# Nanobody swaps on the surface of SMU1

The surface this nanobody covers is a patch of loops and short strands, where aromatic and aliphatic side chains lie among charged ones. It belongs to the WD40 repeat-containing protein SMU1, from a fungus of uncertain classification, and the sequence shown may be just one domain.

Target sequence: MWDLKTGELLRTFAGHTRGLACVQFDGKTIVSGSSDQLIKVWEADSGQCIQTLRGHKDLVRTLHFTGGRRAVSGSYDQTIKVWDIVSGECTLDLKDVHTSWVFDVQFDTSRIVSTSQDQKIVIWDFSKELHVSDID

Starting nanobody: QVQLQESGGGLVQPGGSLRLSCAASGSLYDVIASGWYRQTPGNQRELVATISSGGNTNYADSLKGRFTISRENAENTVYLQMNSLKPEDTAIYYCKYEDLRGIRYDIDYWGQGTQVTVSS

This is the structural model for those sequences.
Amino acid sequence: MWDLKTGELLRTFAGHTRGLACVQFDGKTIVSGSSDQLIKVWEADSGQCIQTLRGHKDLVRTLHFTGGRRAVSGSYDQTIKVWDIVSGECTLDLKDVHTSWVFDVQFDTSRIVSTSQDQKIVIWDFSKELHVSDID
Amino acid sequence: QVQLQESGGGLVQPGGSLRLSCAASGSLYDVIASGWYRQTPGNQRELVATISSGGNTNYADSLKGRFTISRENAENTVYLQMNSLKPEDTAIYYCKYEDLRGIRYDIDYWGQGTQVTVSS
Repeated sequence: MWDLKTGELLRTFAGHTRGLACVQFDGKTIVSGSSDQLIKVWEADSGQCIQTLRGHKDLVRTLHFTGGRRAVSGSYDQTIKVWDIVSGECTLDLKDVHTSWVFDVQFDTSRIVSTSQDQKIVIWDFSKELHVSDID
Repeated sequence: QVQLQESGGGLVQPGGSLRLSCAASGSLYDVIASGWYRQTPGNQRELVATISSGGNTNYADSLKGRFTISRENAENTVYLQMNSLKPEDTAIYYCKYEDLRGIRYDIDYWGQGTQVTVSS
């Protein structure tokens, strides 16, 4: 973590045992993904690792985190996982969406969008499960 | 500098087998995947097989389980076992290593290629 005005190194975050593939930062919370199969959640001001999210069985290639409690991850284990970063729980596990390595994920309030080596772009739409589109 | 040494290519009869190997040497940082590709003259290089550091494999659909990718972590070597070879498998076979050098920064290293020729 670096100061943009001075160029000074403010903090180093140590704990992953292999290289980092992805990072997200909301100004307060850092979420990192690694080839060590782990996702770590850090408090930026203290440098403390406040969560380690376990469950992926290969490289955590991509993360999406915009603040709040939710993060979404994609892995070379072919899965997309949704996490509550406060409890550390995997709240959704999308195992059958892709048939190869997941390269990128993004989410909004109602949808997850993912890409993979299987040459597909997949959209998972949560609004249909809530039937909100019929009312709104 | 990273160098990849392919071996195991050559001339083989239809129905025969070959085992390709690719040994990596040099300043590799964090190898996250490796694989094999092949190319015929006038065509694009096509995927044959890949294997991730976690052991997840992918194969081109057309190979119908005839080829098997594996790796030896201690020697930084990836293998391609090719069985039931056909004349249409004749190509130059290239190995690839994917090295994770940083966030948003993967480097692909390619071998020089090894010729596989299946007689017709």

All structures and binding outcomes here come from computation, and none has been measured. Numbering runs sequentially along each chain, without an antibody numbering scheme.

At the start, the binder's CDR1 loop meets target R18, G19, S35, L59 and W101. CDR2 faces target D58, Y76, S100 and W101, while CDR3 lies along target G19 to V23 and reaches R61. Each trial makes swaps in the binder and is compared with the current lead, initially the starting nanobody. Swaps carry forward only when their variant becomes the current lead.

## Trial 1: N56S + E98F

N56S in CDR2 with E98F in CDR3 is predicted to weaken binding. Binder N56 hydrogen-bonds to target D58, whereas serine bonds to target Q78 and the backbone of Y76. Binder E98 only grazes target Y76 and W101, and phenylalanine finds no lasting partner. Other contacts shift too, with binder I103 leaving target L20 and V23 for R61, so the cost cannot be traced to one swap.

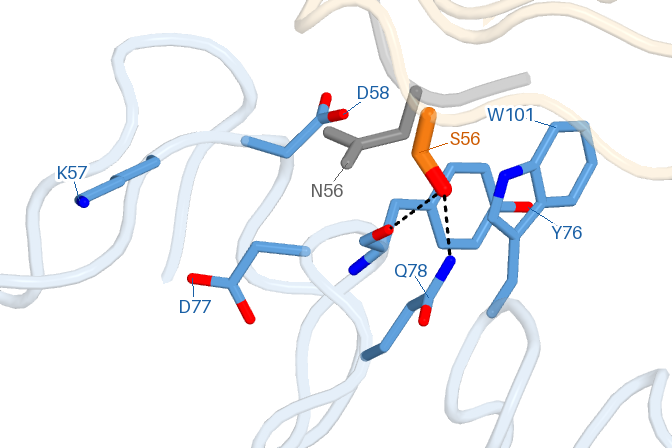
N56S near target D58, Y76 and Q78, with the old side chain gray, the new one orange and target residues blue. Throughout, dashed lines are the polar contacts of just the one model drawn; the text follows the consensus of the predictions, so the two can differ.

## Trial 2: S52I + G55Y

Together, the CDR2 swaps S52I + G55Y are predicted to impair binding severely. Binder S52 hydrogen-bonds to target D58 while resting against Y76 and W101, and binder G55 skims D58. The variant has no reliable placement on the target. Lost hydrogen bonding and added bulk are both plausible causes.

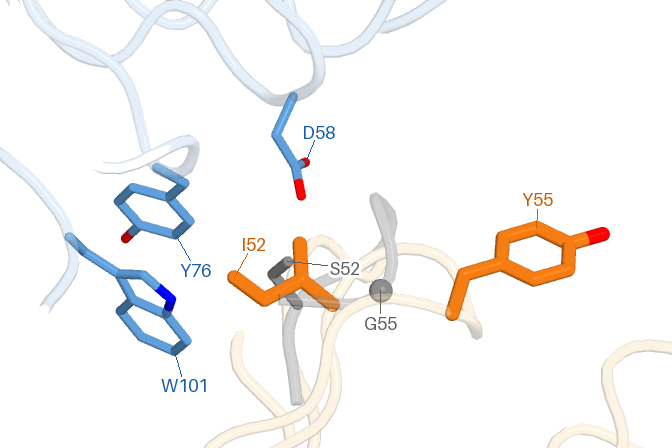
S52I + G55Y with target D58, Y76 and W101.

## Trial 3: N56D + G102R

The pair N56D + G102R is predicted to be deleterious. Binder residue 56 again leaves target D58, now bonding to Q78 and W101, perhaps because the two aspartates repel. In CDR3, arginine makes no stable contact where glycine brushed target L20. Binder I103 again slips from target L20 and V23, and binder D106 loses its salt bridge to target R61.

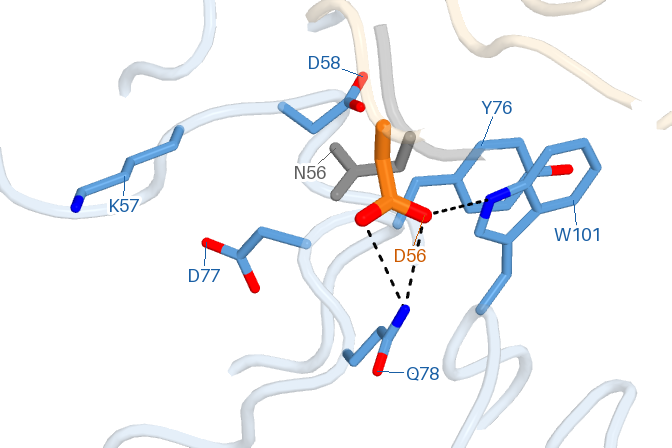
N56D among target D58, Q78 and W101.

## Trial 4: S52F + S53H

Binding is predicted to weaken sharply with S52F + S53H in CDR2. Rings replace both the serine nestled against target D58, Y76 and W101 and its neighbor, which lightly touches target R18 and D58. No dependable pose emerges, so crowding is a reasonable guess that the contacts cannot confirm.

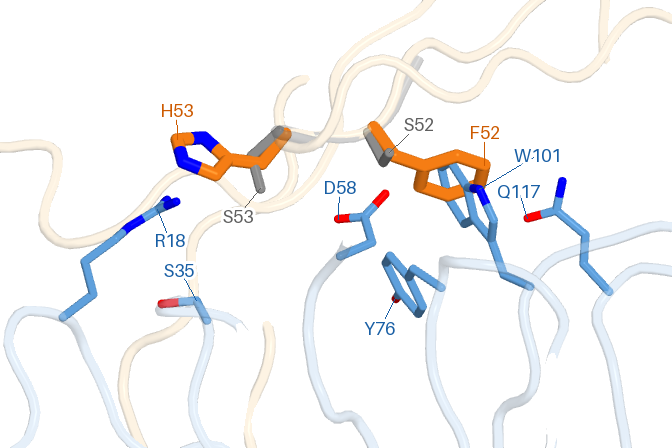
S52F + S53H laid onto the earlier design's pose, near target R18, D58, Y76 and W101.

## Trial 5: A33V

A33V in CDR1 is predicted to improve binding. Alanine packs against target W101, and valine reaches Y76 as well. Its extra methyl groups probably fill space beside these aromatic rings, outweighing the loss of packing between binder T50 and target W101. The A33V variant becomes the current lead.

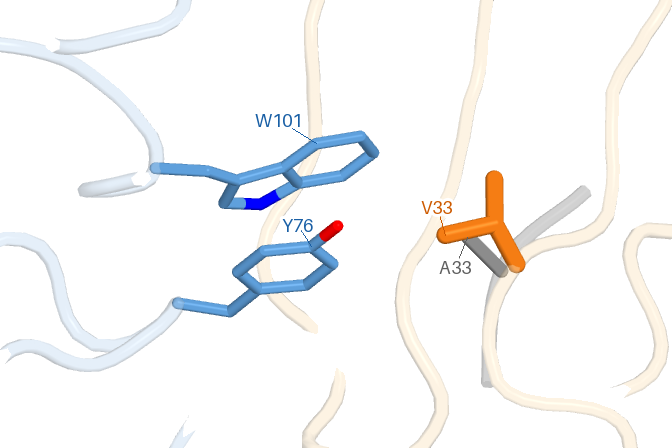
A33V beside target Y76 and W101.

## Trial 6: S52Y + N56Y

S52Y + N56Y is predicted to be strongly deleterious. In the current lead, both binder residues hydrogen-bond to target D58, and S52 also touches W101. With tyrosines there, the model cannot settle on a complex. Tyrosine has a hydroxyl, but holds it much farther from the backbone than serine does, probably too far to serve the same partner.

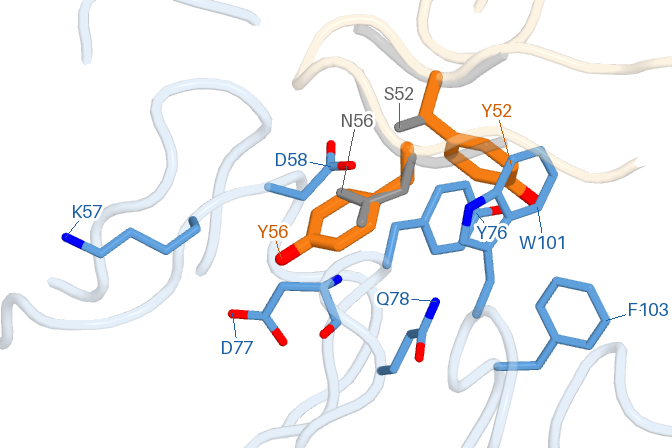
S52Y + N56Y laid onto the earlier design's pose, near target D58, Y76 and W101.

## Trial 7: S52F + N56F

Phenylalanines at the same positions, S52F + N56F, are predicted to impair binding greatly. Neither side chain can replace the hydrogen bonds to target D58, and the pose is again uncertain. Aromatic neighbors on the target do not guarantee room for more rings.

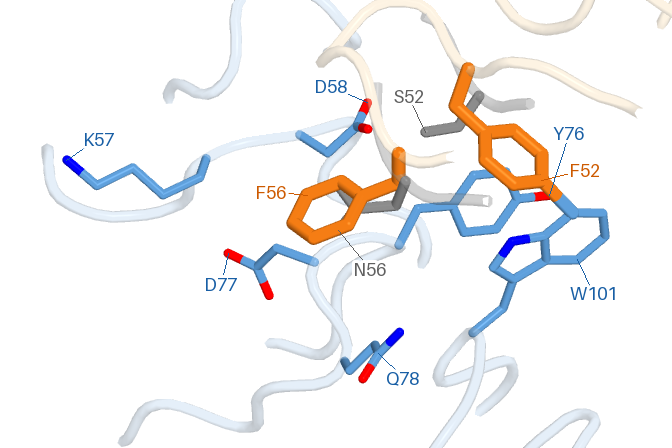
S52F + N56F with target D58, Y76 and W101.

## Trial 8: T50K + S53I

T50K + S53I, both in CDR2, is predicted to strengthen binding. Binder T50 hardly reaches target W101, but lysine packs against it and hydrogen-bonds to target Q117, a job suited to a long carbon chain with a polar tip. Isoleucine packs against target R18, which serine only grazed, and binder S52 regains contact with target Y76. Either swap or both could supply the gain. They join A33V in the current lead.

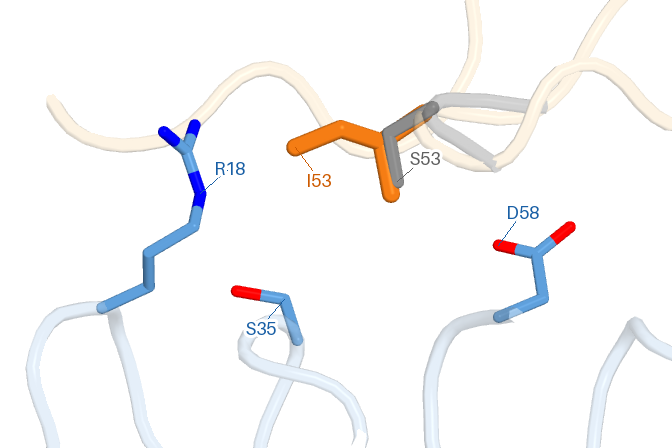
S53I near target R18, S35 and D58.

## Trial 9: K50Y + S52Y

K50Y + S52Y is predicted to weaken binding drastically. It replaces the binder residues that hydrogen-bond to target Q117 and D58, both of which also lie against W101. The variant has no trustworthy pose, as with every earlier pair that put a large side chain at binder position 52.

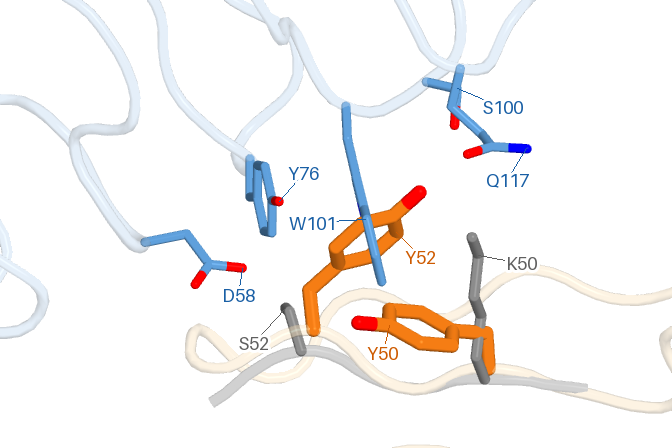
K50Y + S52Y laid onto the earlier design's pose, near target D58, W101 and Q117.

## Trial 10: D30H

On its own, D30H in CDR1 is predicted to be highly deleterious. Binder D30 packs against target R18, forms a salt bridge with it, and hydrogen-bonds to S35 and the backbone of G19. Histidine merely rests against R18 and G19. This suggests that the site needs the carboxylate's charge and hydrogen bonds, and that contact alone is a poor substitute.

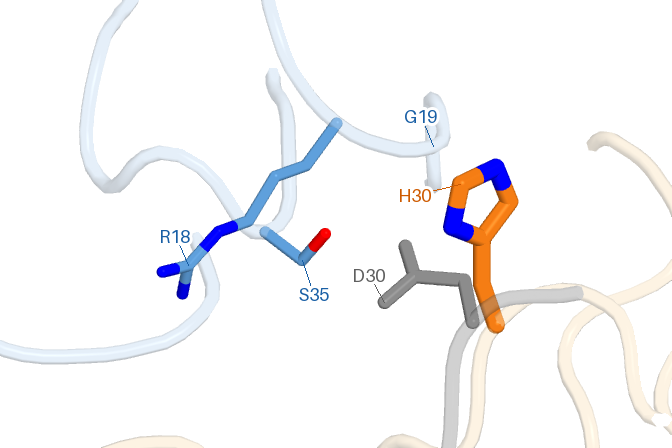
D30H beside target R18, G19 and S35.

## Trial 11: Y29F

Y29F in CDR1 is predicted to impair binding. Binder Y29 lies against target G19, while phenylalanine holds no consistent contact. Only a hydroxyl is removed, and it shows no hydrogen bond to the target, so the contacts leave its role unexplained.

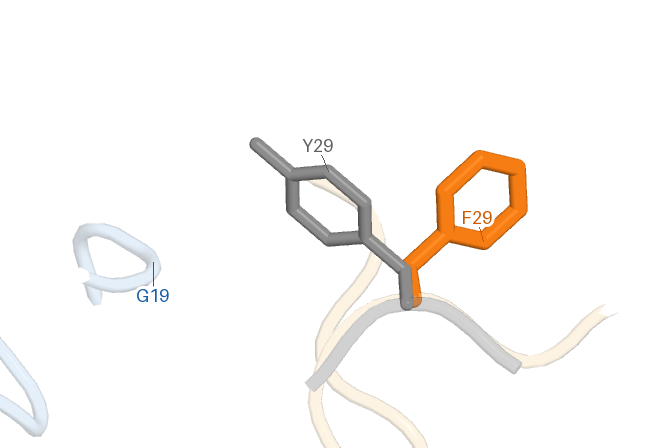
Y29F next to target G19.

## Trial 12: D30K + T57I

With D30K + T57I, binding is predicted to weaken markedly. Lysine loses everything aspartate did at target R18, G19 and S35, and is probably repelled by the arginine. In CDR2, binder residue 57 skims target W101 before and after. New backbone hydrogen bonds from binder Y29 and V31 to target R18 do not compensate, and binder K50 loses its bond to target Q117. Trial 10 makes D30K the likelier cause.

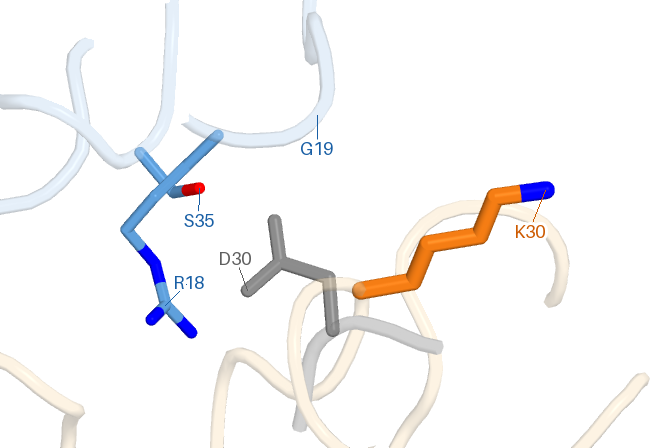
D30K beside target R18, G19 and S35.

## Trial 13: K50F

The single swap K50F is predicted to be deleterious. Phenylalanine keeps the packing against target W101 and touches Q117, but cannot hydrogen-bond to it. Lysine's advantage therefore seems to lie in having both the reach and a polar end.

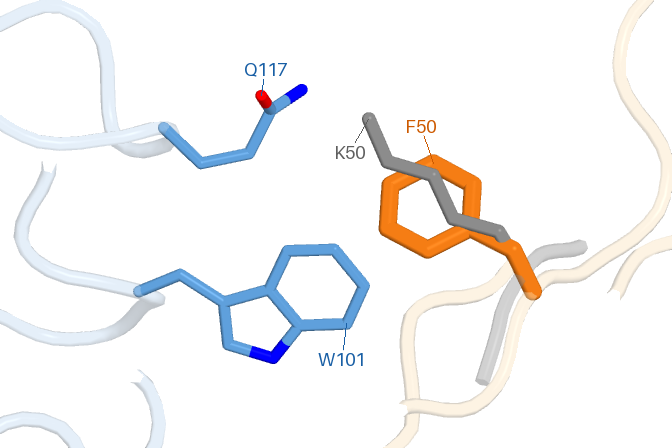
K50F with target W101 and Q117.

## Trial 14: V33T

V33T is predicted to impair binding heavily. Threonine resembles valine in shape and still packs against target Y76 and W101, but it puts a hydroxyl in place of a methyl, probably a costly exchange beside those rings. Nearby contacts rearrange too: binder K50 and N58 lose their hydrogen bonds to target Q117 and S100, respectively, and binder S52 leaves target Y76.

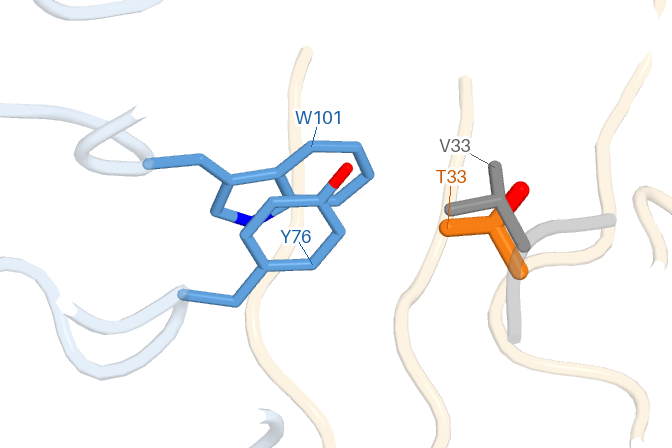
V33T against target Y76 and W101.

## Trial 15: I32D + S52N

I32D + S52N is predicted to weaken binding severely. In CDR1, a charge replaces the isoleucine that packs against hydrophobic target L59. In CDR2, asparagine is polar like serine but needs more room beside target D58, Y76 and W101. With no credible pose, the two effects cannot be separated.

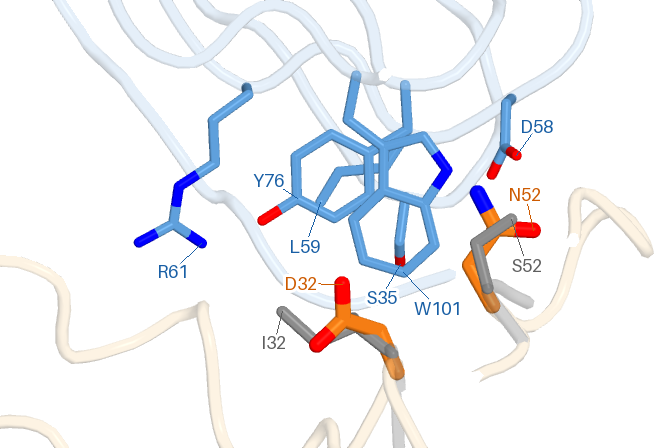
I32D + S52N laid onto the earlier design's pose, near target D58, L59, Y76 and W101.

## Trial 16: D30E + R104G

The combination D30E + R104G is predicted to impair binding. Glutamate keeps the salt bridge to target R18 but loses the packing and the bonds to G19 and S35, perhaps because it is too long. In CDR3, binder R104 makes a backbone hydrogen bond with target A21 and a salt bridge with target D104, despite lying near positively charged R61. Glycine only brushes A21, so both swaps give up contacts.

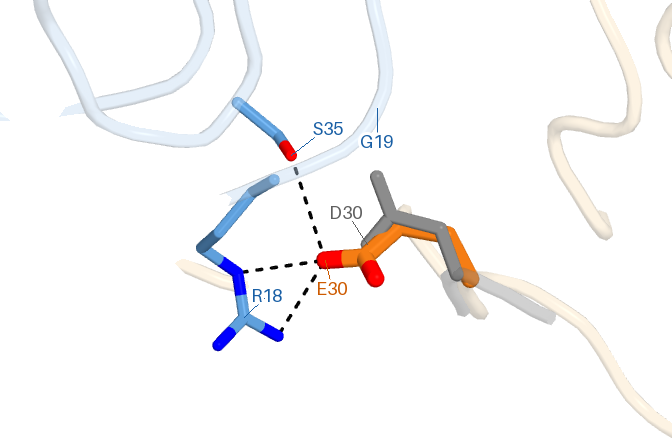
D30E beside target R18, G19 and S35.

## Trial 17: S52T + L100V

S52T + L100V is predicted to be strongly deleterious. Threonine preserves serine's contacts with target D58, Y76 and W101. In CDR3, binder L100 packs against target G19 and A21, whereas the shorter valine just grazes L20. Binder N58 also loses its bond to target S100. The lost packing points toward L100V, although neither swap is tested alone.

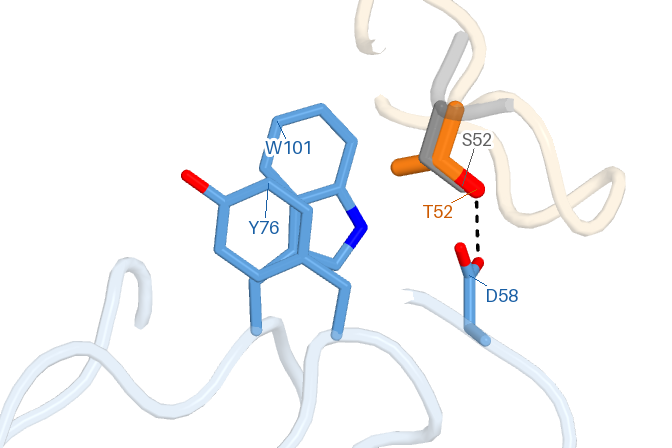
S52T with target D58, Y76 and W101.

## The final design

The best design overall comes from trial 8 and carries A33V + T50K + S53I. It is predicted to bind better than the starting nanobody, with moderate confidence in the modelled interface.

Final nanobody: QVQLQESGGGLVQPGGSLRLSCAASGSLYDVIVSGWYRQTPGNQRELVAKISIGGNTNYADSLKGRFTISRENAENTVYLQMNSLKPEDTAIYYCKYEDLRGIRYDIDYWGQGTQVTVSS

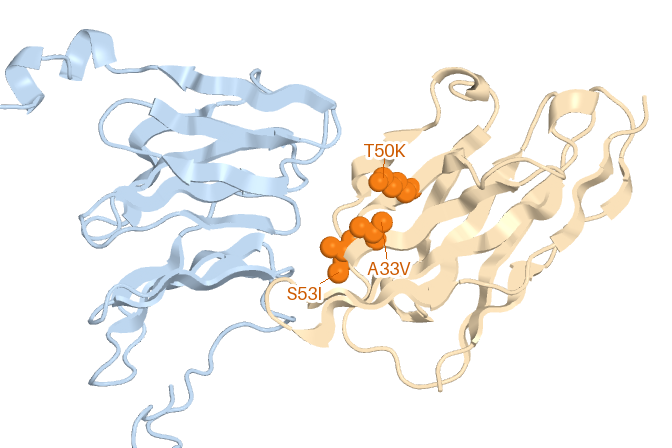
The whole final complex, with the target pale blue, the binder pale orange and side chains that differ from the start as orange spheres.

## What this target wants from a binder

The predictions favor aspartate at binder position 30, facing target R18, G19 and S35, and a small hydrophobic valine at 33 against target Y76 and W101. They also prefer lysine to phenylalanine at binder position 50, where it spans target W101 and Q117, and tyrosine to phenylalanine at 29. Single swaps support each of these choices.

The remaining preferences rest on paired swaps and are less certain. Target D58 appears to want compact, neutral hydrogen-bond donors, supplied by binder S52 and N56. Hydrophobic binder I32, I53 and L100 suit target L59, the stalk of R18 and the G19–A21 stretch, respectively. In the model, binder R104 and D106 pair with target D104 and R61, and binder I103 covers target L20 to V23, though I103 and D106 are never swapped.

The predictions argue against replacing the charge at binder position 30, adding a hydroxyl at 33 or shortening L100. Bulk at binder position 52 is especially suspect, since every variant with something larger than threonine there lacks a reliable pose.